Substitutions in a nanobody against a DinB family protein

Target, a DinB family protein from a Dehalococcoidia bacterium: MLNPEIEVLLGRAATARFQLWSLVAVLEDGHFDQRAEGDTWSVREHLAHVAAVDRVTVEIVEALAGPRLDLSPFLALREPRRLDALADPGGVQAAAPHAREVVVERLRSLSPELLSIEVVLPARDAWSAPVSMQLRSYLAEWASHDTHHEAAIREAVRTSISPAALALAARSRR

Starting nanobody, numbered sequentially along its chain: DVQLQASGGGSVQAGGSLRLSCVASQNIPENAYLGWYRQVPGSQRERVALIREDGTDYAGSVEGRFTISRDNAKNSIYLQMNNLKPEDSAVYYCRAFYGRQYWGQGTQVTVSS

The predicted pose of the binder on its target:
Amino acid sequence: MLNPEIEVLLGRAATARFQLWSLVAVLEDGHFDQRAEGDTWSVREHLAHVAAVDRVTVEIVEALAGPRLDLSPFLALREPRRLDALADPGGVQAAAPHAREVVVERLRSLSPELLSIEVVLPARDAWSAPVSMQLRSYLAEWASHDTHHEAAIREAVRTSISPAALALAARSRR
Amino acid sequence: DVQLQASGGGSVQAGGSLRLSCVASQNIPENAYLGWYRQVPGSQRERVALIREDGTDYAGSVEGRFTISRDNAKNSIYLQMNNLKPEDSAVYYCRAFYGRQYWGQGTQVTVSS
Repeated sequence: MLNPEIEVLLGRAATARFQLWSLVAVLEDGHFDQRAEGDTWSVREHLAHVAAVDRVTVEIVEALAGPRLDLSPFLALREPRRLDALADPGGVQAAAPHAREVVVERLRSLSPELLSIEVVLPARDAWSAPVSMQLRSYLAEWASHDTHHEAAIREAVRTSISPAALALAARSRR
Repeated sequence: DVQLQASGGGSVQAGGSLRLSCVASQNIPENAYLGWYRQVPGSQRERVALIREDGTDYAGSVEGRFTISRDNAKNSIYLQMNNLKPEDSAVYYCRAFYGRQYWGQGTQVTVSS
């Protein structure tokens, strides 16, 4: 079963994941505890979050039952402080590919009409309001999500990583 | 999943040479990140050499003495270690990374004075 809209999103997600993993492939053990100035998350925490987002996306899709779904219970599960994988960067690098395989398979089986279901994201802080969108818009954000964490990781290691090692990281636009 | 088997370790006097080999159980993509790492008990694992396609990177402590290479026809990765020093003594591991990482079993290198 091929849904063209989903396949476009999966292609974007695959490109973003390839670029993220190209950077991760050249990191050394000492990089995983580094963080960019002003960033509350370390490299390790960014990677744990990346794996958790895929798992939570499966849970969101499995919970679709009516015209509207509140995402509050699911989004709290993506916080790094609640993730066991923080202790082992090798564990995160093993767990993330499996989580990605599962979410990709689940999204390919998603009935097209479910993409119009309303999802509600909680307010980010006391100064903002909850945001309503269609599931397709949420999944479009999911598809580019790795790119945000790649950028944060790149900034965290910018001054400590070997320039030769960084040159080996693939950043393909082809 | 690919399995990596490292071999070629052993004991050698300072100034000597060893060649480590790592054989993969199936083809490794040409754009994979391949590396050799080493670890002494109680210390963090150190990357010694990294190769991707035709580009390489070496730890400063081994540059000029160690050479990483690959032979795609044999699904093999090598580390030529020349002018060995006692501080090169460690368990050496190969790694392949393409989408996820795969580690070989360690091979012990011991360099005596």

All structures and binding effects described here are computed predictions, not experimental measurements.

1. R95P places proline in the binder's CDR3, where R95 hydrogen-bonds to the backbone of target A25. The predicted affinity shows a steep decline from the running best, at this point the starting nanobody. No reliable pose emerges. Proline cannot donate that hydrogen bond and also constrains the backbone, and either effect could be responsible.

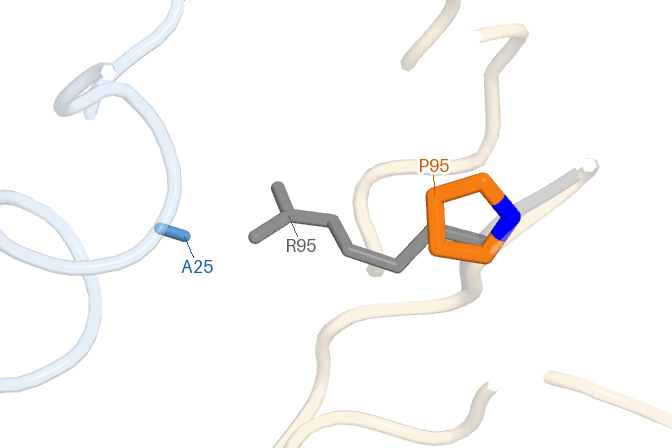
R95P near target A25, overlaid on the earlier design's pose, with the old side chain gray, the new one orange and target residues blue. These views use one predicted model apiece and draw its polar contacts as dashes; the text follows the consensus of the predictions, so the two can differ.

2. R95L exchanges the same arginine, with its bond to target A25, for leucine. Carrying R95L, the binder is predicted to bind far worse than the running best, and its placement is uncertain. Leucine is easier on the backbone than proline, so the missing side-chain donor is the likelier shared cause.

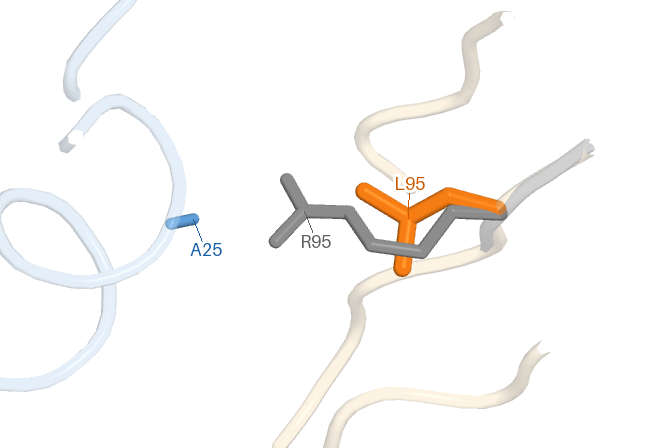
R95L near target A25, overlaid on the earlier design's pose.

3. Y33I alters a CDR1 tyrosine that lies against target S22, A25, V26 and L168. For the Y33I variant, predicted binding persists about unchanged, so Y33 stays. I33 retains only S22 and L168, while binder R47 loses contacts with target V26 and E28, and binder F97 leaves V24. Binder R52 gains hydrogen bonds to target S22 and the A169 backbone, and binder R100 forms a salt bridge with target E101. These gains may offset the losses.

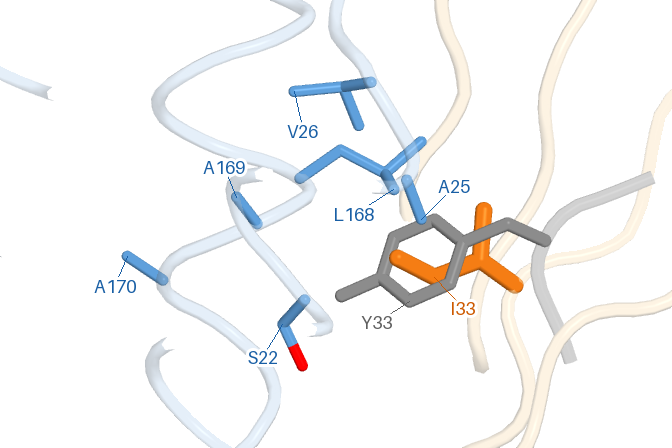
Y33I with target S22, A25, V26 and L168.

4. G55Q adds a polar side chain in CDR2, where G55 only grazes target L168. Per the model, G55Q probably lowers affinity for the target. There is no dependable pose to explain why, but glycine permits backbone angles that other residues resist, and this loop may need them.

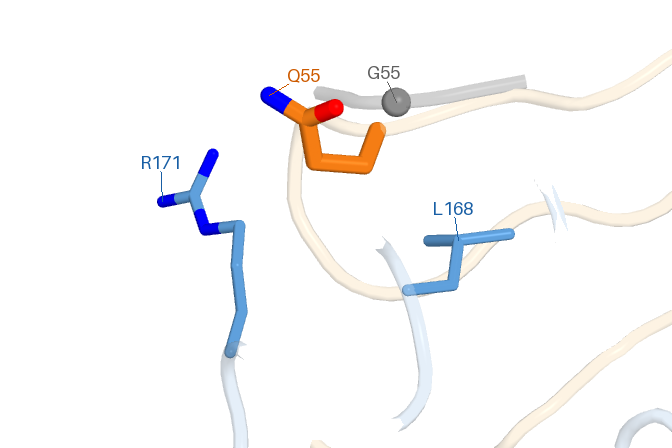
G55Q with target L168 and R171.

5. R52F replaces a CDR2 arginine that rests on target L168. In this binder, R52F is predicted to leave binding about the same, and it is not kept. F52 meets L168 and also R171, while binder N31 reaches target F18. The position apparently does not require a positive charge, and the extra contacts bring no clear benefit.

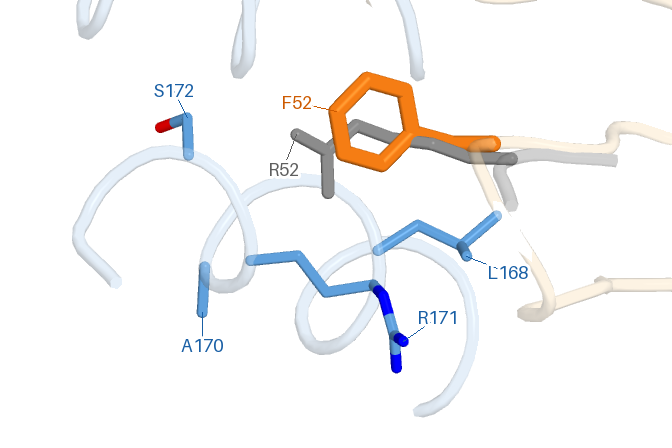
R52F with target L168 and R171.

6. F97H changes the CDR3 ring that nestles against target W21, V24 and A25. Here the computed affinity declines from the running best. The model cannot place the variant with confidence. Histidine is smaller and more polar than phenylalanine, and probably suits this hydrophobic helix face less well.

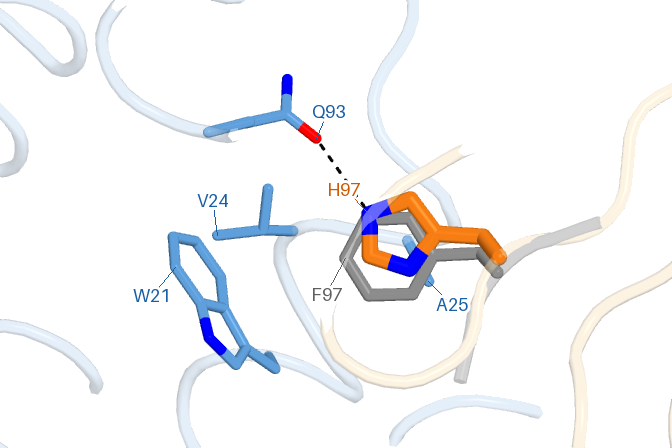
F97H with target W21, V24, A25 and Q93.

7. Y33W enlarges the binder's ring that spans target S22, A25, V26 and L168. With Y33W, the binder is expected to bind much worse than the running best. Its pose is unresolved. Since the smaller isoleucine is tolerated, tryptophan may be too bulky for the space between these helical residues.

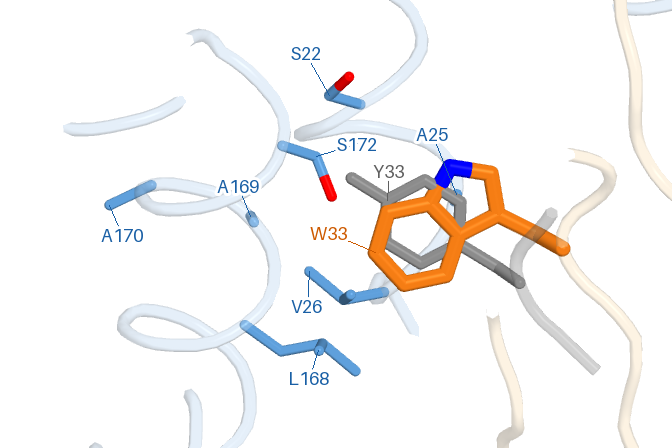
Y33W with target S22, A25, V26 and L168.

8. Y33T puts a small polar residue against the same target patch of S22, A25, V26 and L168. For the Y33T variant, predicted binding deteriorates sharply, and no trustworthy pose results. Threonine branches like isoleucine but offers less nonpolar surface. Together, the substitutions suggest that position 33 needs substantial hydrophobic bulk, short of tryptophan's.

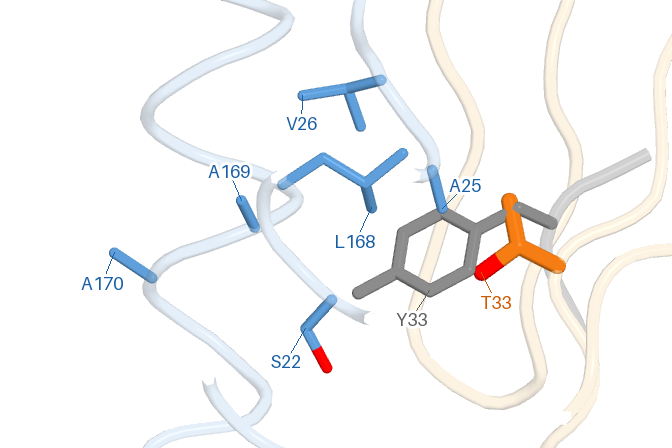
Y33T with target S22, A25, V26 and L168.

9. L50F introduces a ring in CDR2, where L50 contacts target V26 and L168. According to the model, L50F probably lowers affinity greatly. The binder's position becomes uncertain. Both residues are hydrophobic, so shape is the likely issue: a broad, rigid ring may not fit where leucine does.

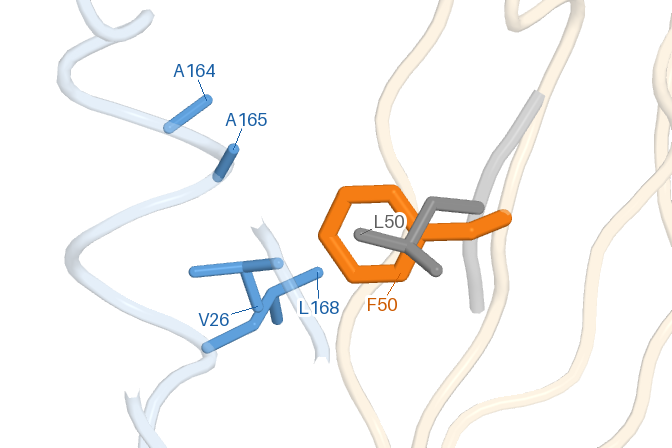
L50F near target V26, A164, A165 and L168, overlaid on the earlier design's pose.

10. Q101G removes a CDR3 side chain that only brushes target G90 and Q93. In this binder, Q101G strongly reduces predicted binding and leaves no credible pose. Such light contacts do not explain so large a loss. Glycine may instead loosen the loop that presents binder R95 and F97.

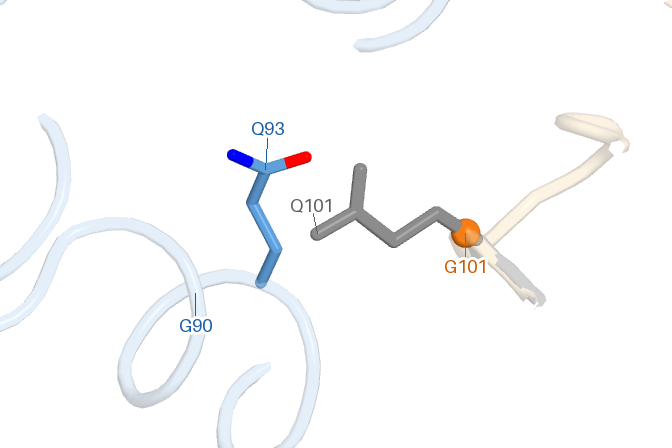
Q101G near target G90 and Q93, overlaid on the earlier design's pose.

11. G99I puts a branched side chain in CDR3, where G99 makes only glancing contact with target W21 and P97. The affinity prediction is a large decline from the running best. No convincing pose is found. Isoleucine has restrictive backbone preferences and may distort a turn that glycine accommodates.

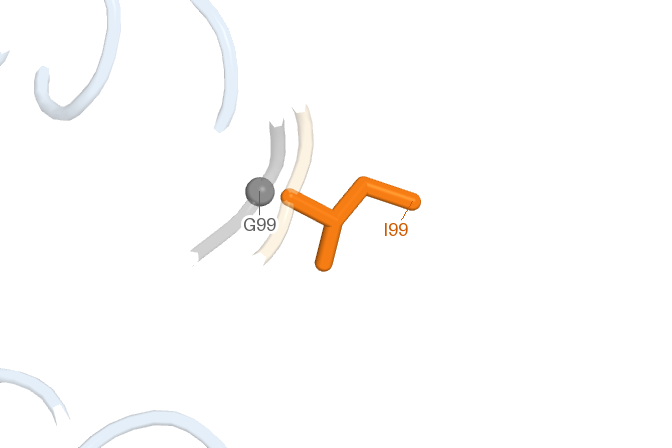
G99I, with no target residue close enough to be drawn.

12. R52T shortens the CDR2 side chain that leans on target L168. Carrying R52T, the binder is predicted to bind better than the running best, and this design takes its place. T52 still touches L168, while binder Y33 loses L168 and binder L50 loses V26. The contacts do not explain the gain. Because bulky arginine and phenylalanine perform alike, a compact residue may simply sit more comfortably here.

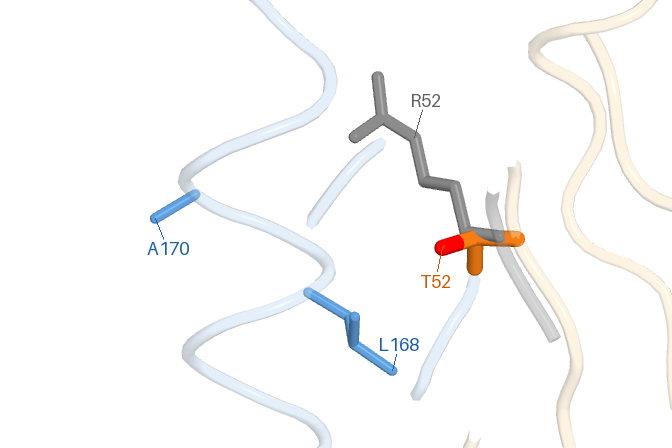
R52T with target L168 and A170.

13. D57E, added to R52T, lengthens a CDR2 acid that hydrogen-bonds to target S162 and touches A164. For the D57E variant, modelled binding improves, making it the running best. E57 keeps the hydrogen bond and fits against S162, A164 and A165, while binder R47 regains a salt bridge with target E28. The extra methylene probably lets the side chain lie along the small alanines while its carboxylate still reaches the serine.

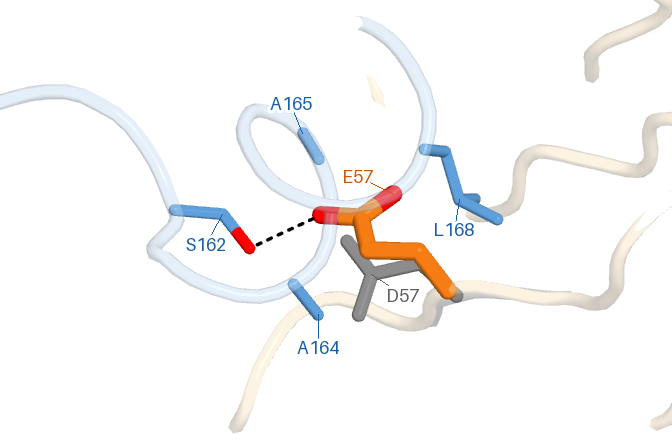
D57E with target S162, A164, A165 and L168.

14. G55L, made alongside R52T and D57E, replaces the CDR2 glycine that skims target L168. The model indicates that G55L probably lowers affinity by a wide margin, so G55 stays. L55 contacts target L168 and R171. Binder Y33 regains L168 and hydrogen-bonds to its backbone, and binder L50 regains V26, but binder D54 leaves R171 and E57 fits less closely against S162. With both glutamine and leucine disfavored, the loop's need for glycine may outweigh any added contact.

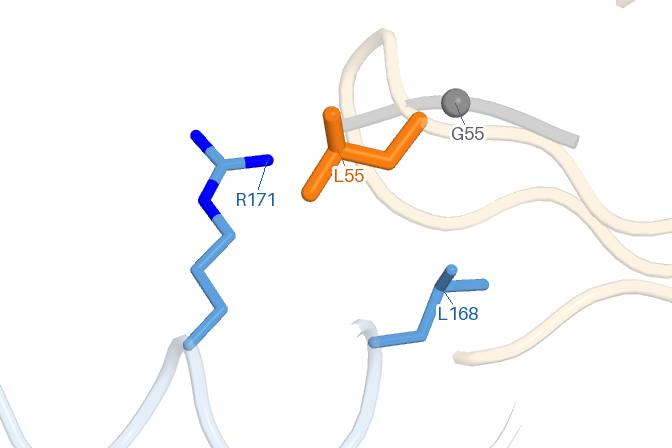
G55L with target L168 and R171.

15. R95W, also on the R52T and D57E background, replaces the CDR3 arginine bonded to the backbone of target A25. In this binder, R95W is predicted to reduce binding severely, and R95 is retained. The model settles on no clear pose. Tryptophan has a donor, but its rigid ring probably cannot reach as arginine does, leaving it, like proline and leucine, unable to supply that bond.

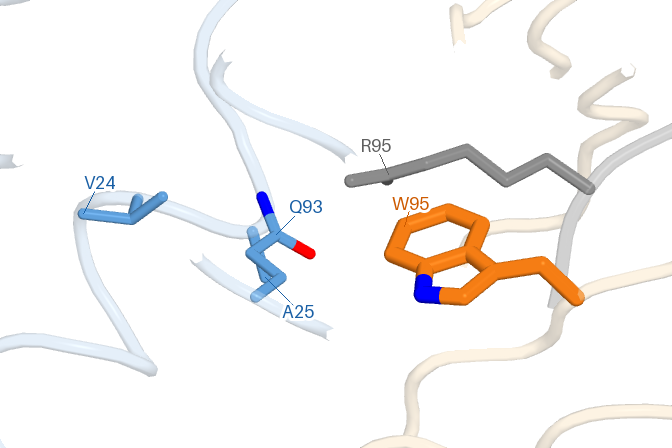
R95W with target V24, A25 and Q93.

The best design overall carries R52T and D57E. It is predicted to bind far better than the starting nanobody, and its modelled interface is moderately confident.

Final nanobody: DVQLQASGGGSVQAGGSLRLSCVASQNIPENAYLGWYRQVPGSQRERVALITEDGTEYAGSVEGRFTISRDNAKNSIYLQMNNLKPEDSAVYYCRAFYGRQYWGQGTQVTVSS

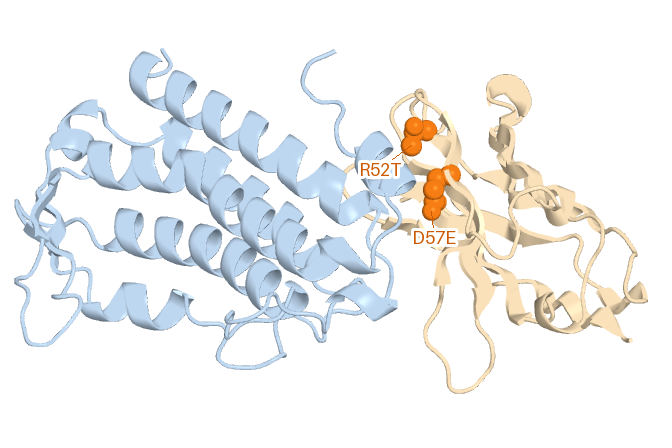
The whole final complex, with the target pale blue, the binder pale orange and the side chains changed by R52T and D57E as orange spheres.

Against this target, the predictions favor a binder that covers the helix face from W21 to V26 and the patch around L168 with closely fitted hydrophobic side chains. Binder F97 serves target W21, V24 and A25, Y33 serves S22, A25 and V26, and L50 meets L168. Isoleucine is tolerated at 33. A compact threonine is preferred at 52, also beside L168.

Polar groups complete the modelled interface. Binder position 95 favors arginine, bonded to the target A25 backbone, and 57 favors glutamate, bonded to target S162. Framework R45 and R47 pair with target D29 and E28, respectively, although neither is varied here. Lightly contacting binder residues also appear to matter: G55, G99 and Q101 are best retained, and in the final model G99 hydrogen-bonds through its backbone to target W21 while Q101 rests on Q93.

The predictions disfavor larger rings at binder positions 33 and 50, threonine at 33, histidine at 97, replacing R95, adding side chains at 55 or 99, and removing the one at 101. Added contacts alone are a poor guide to predicted affinity at this site.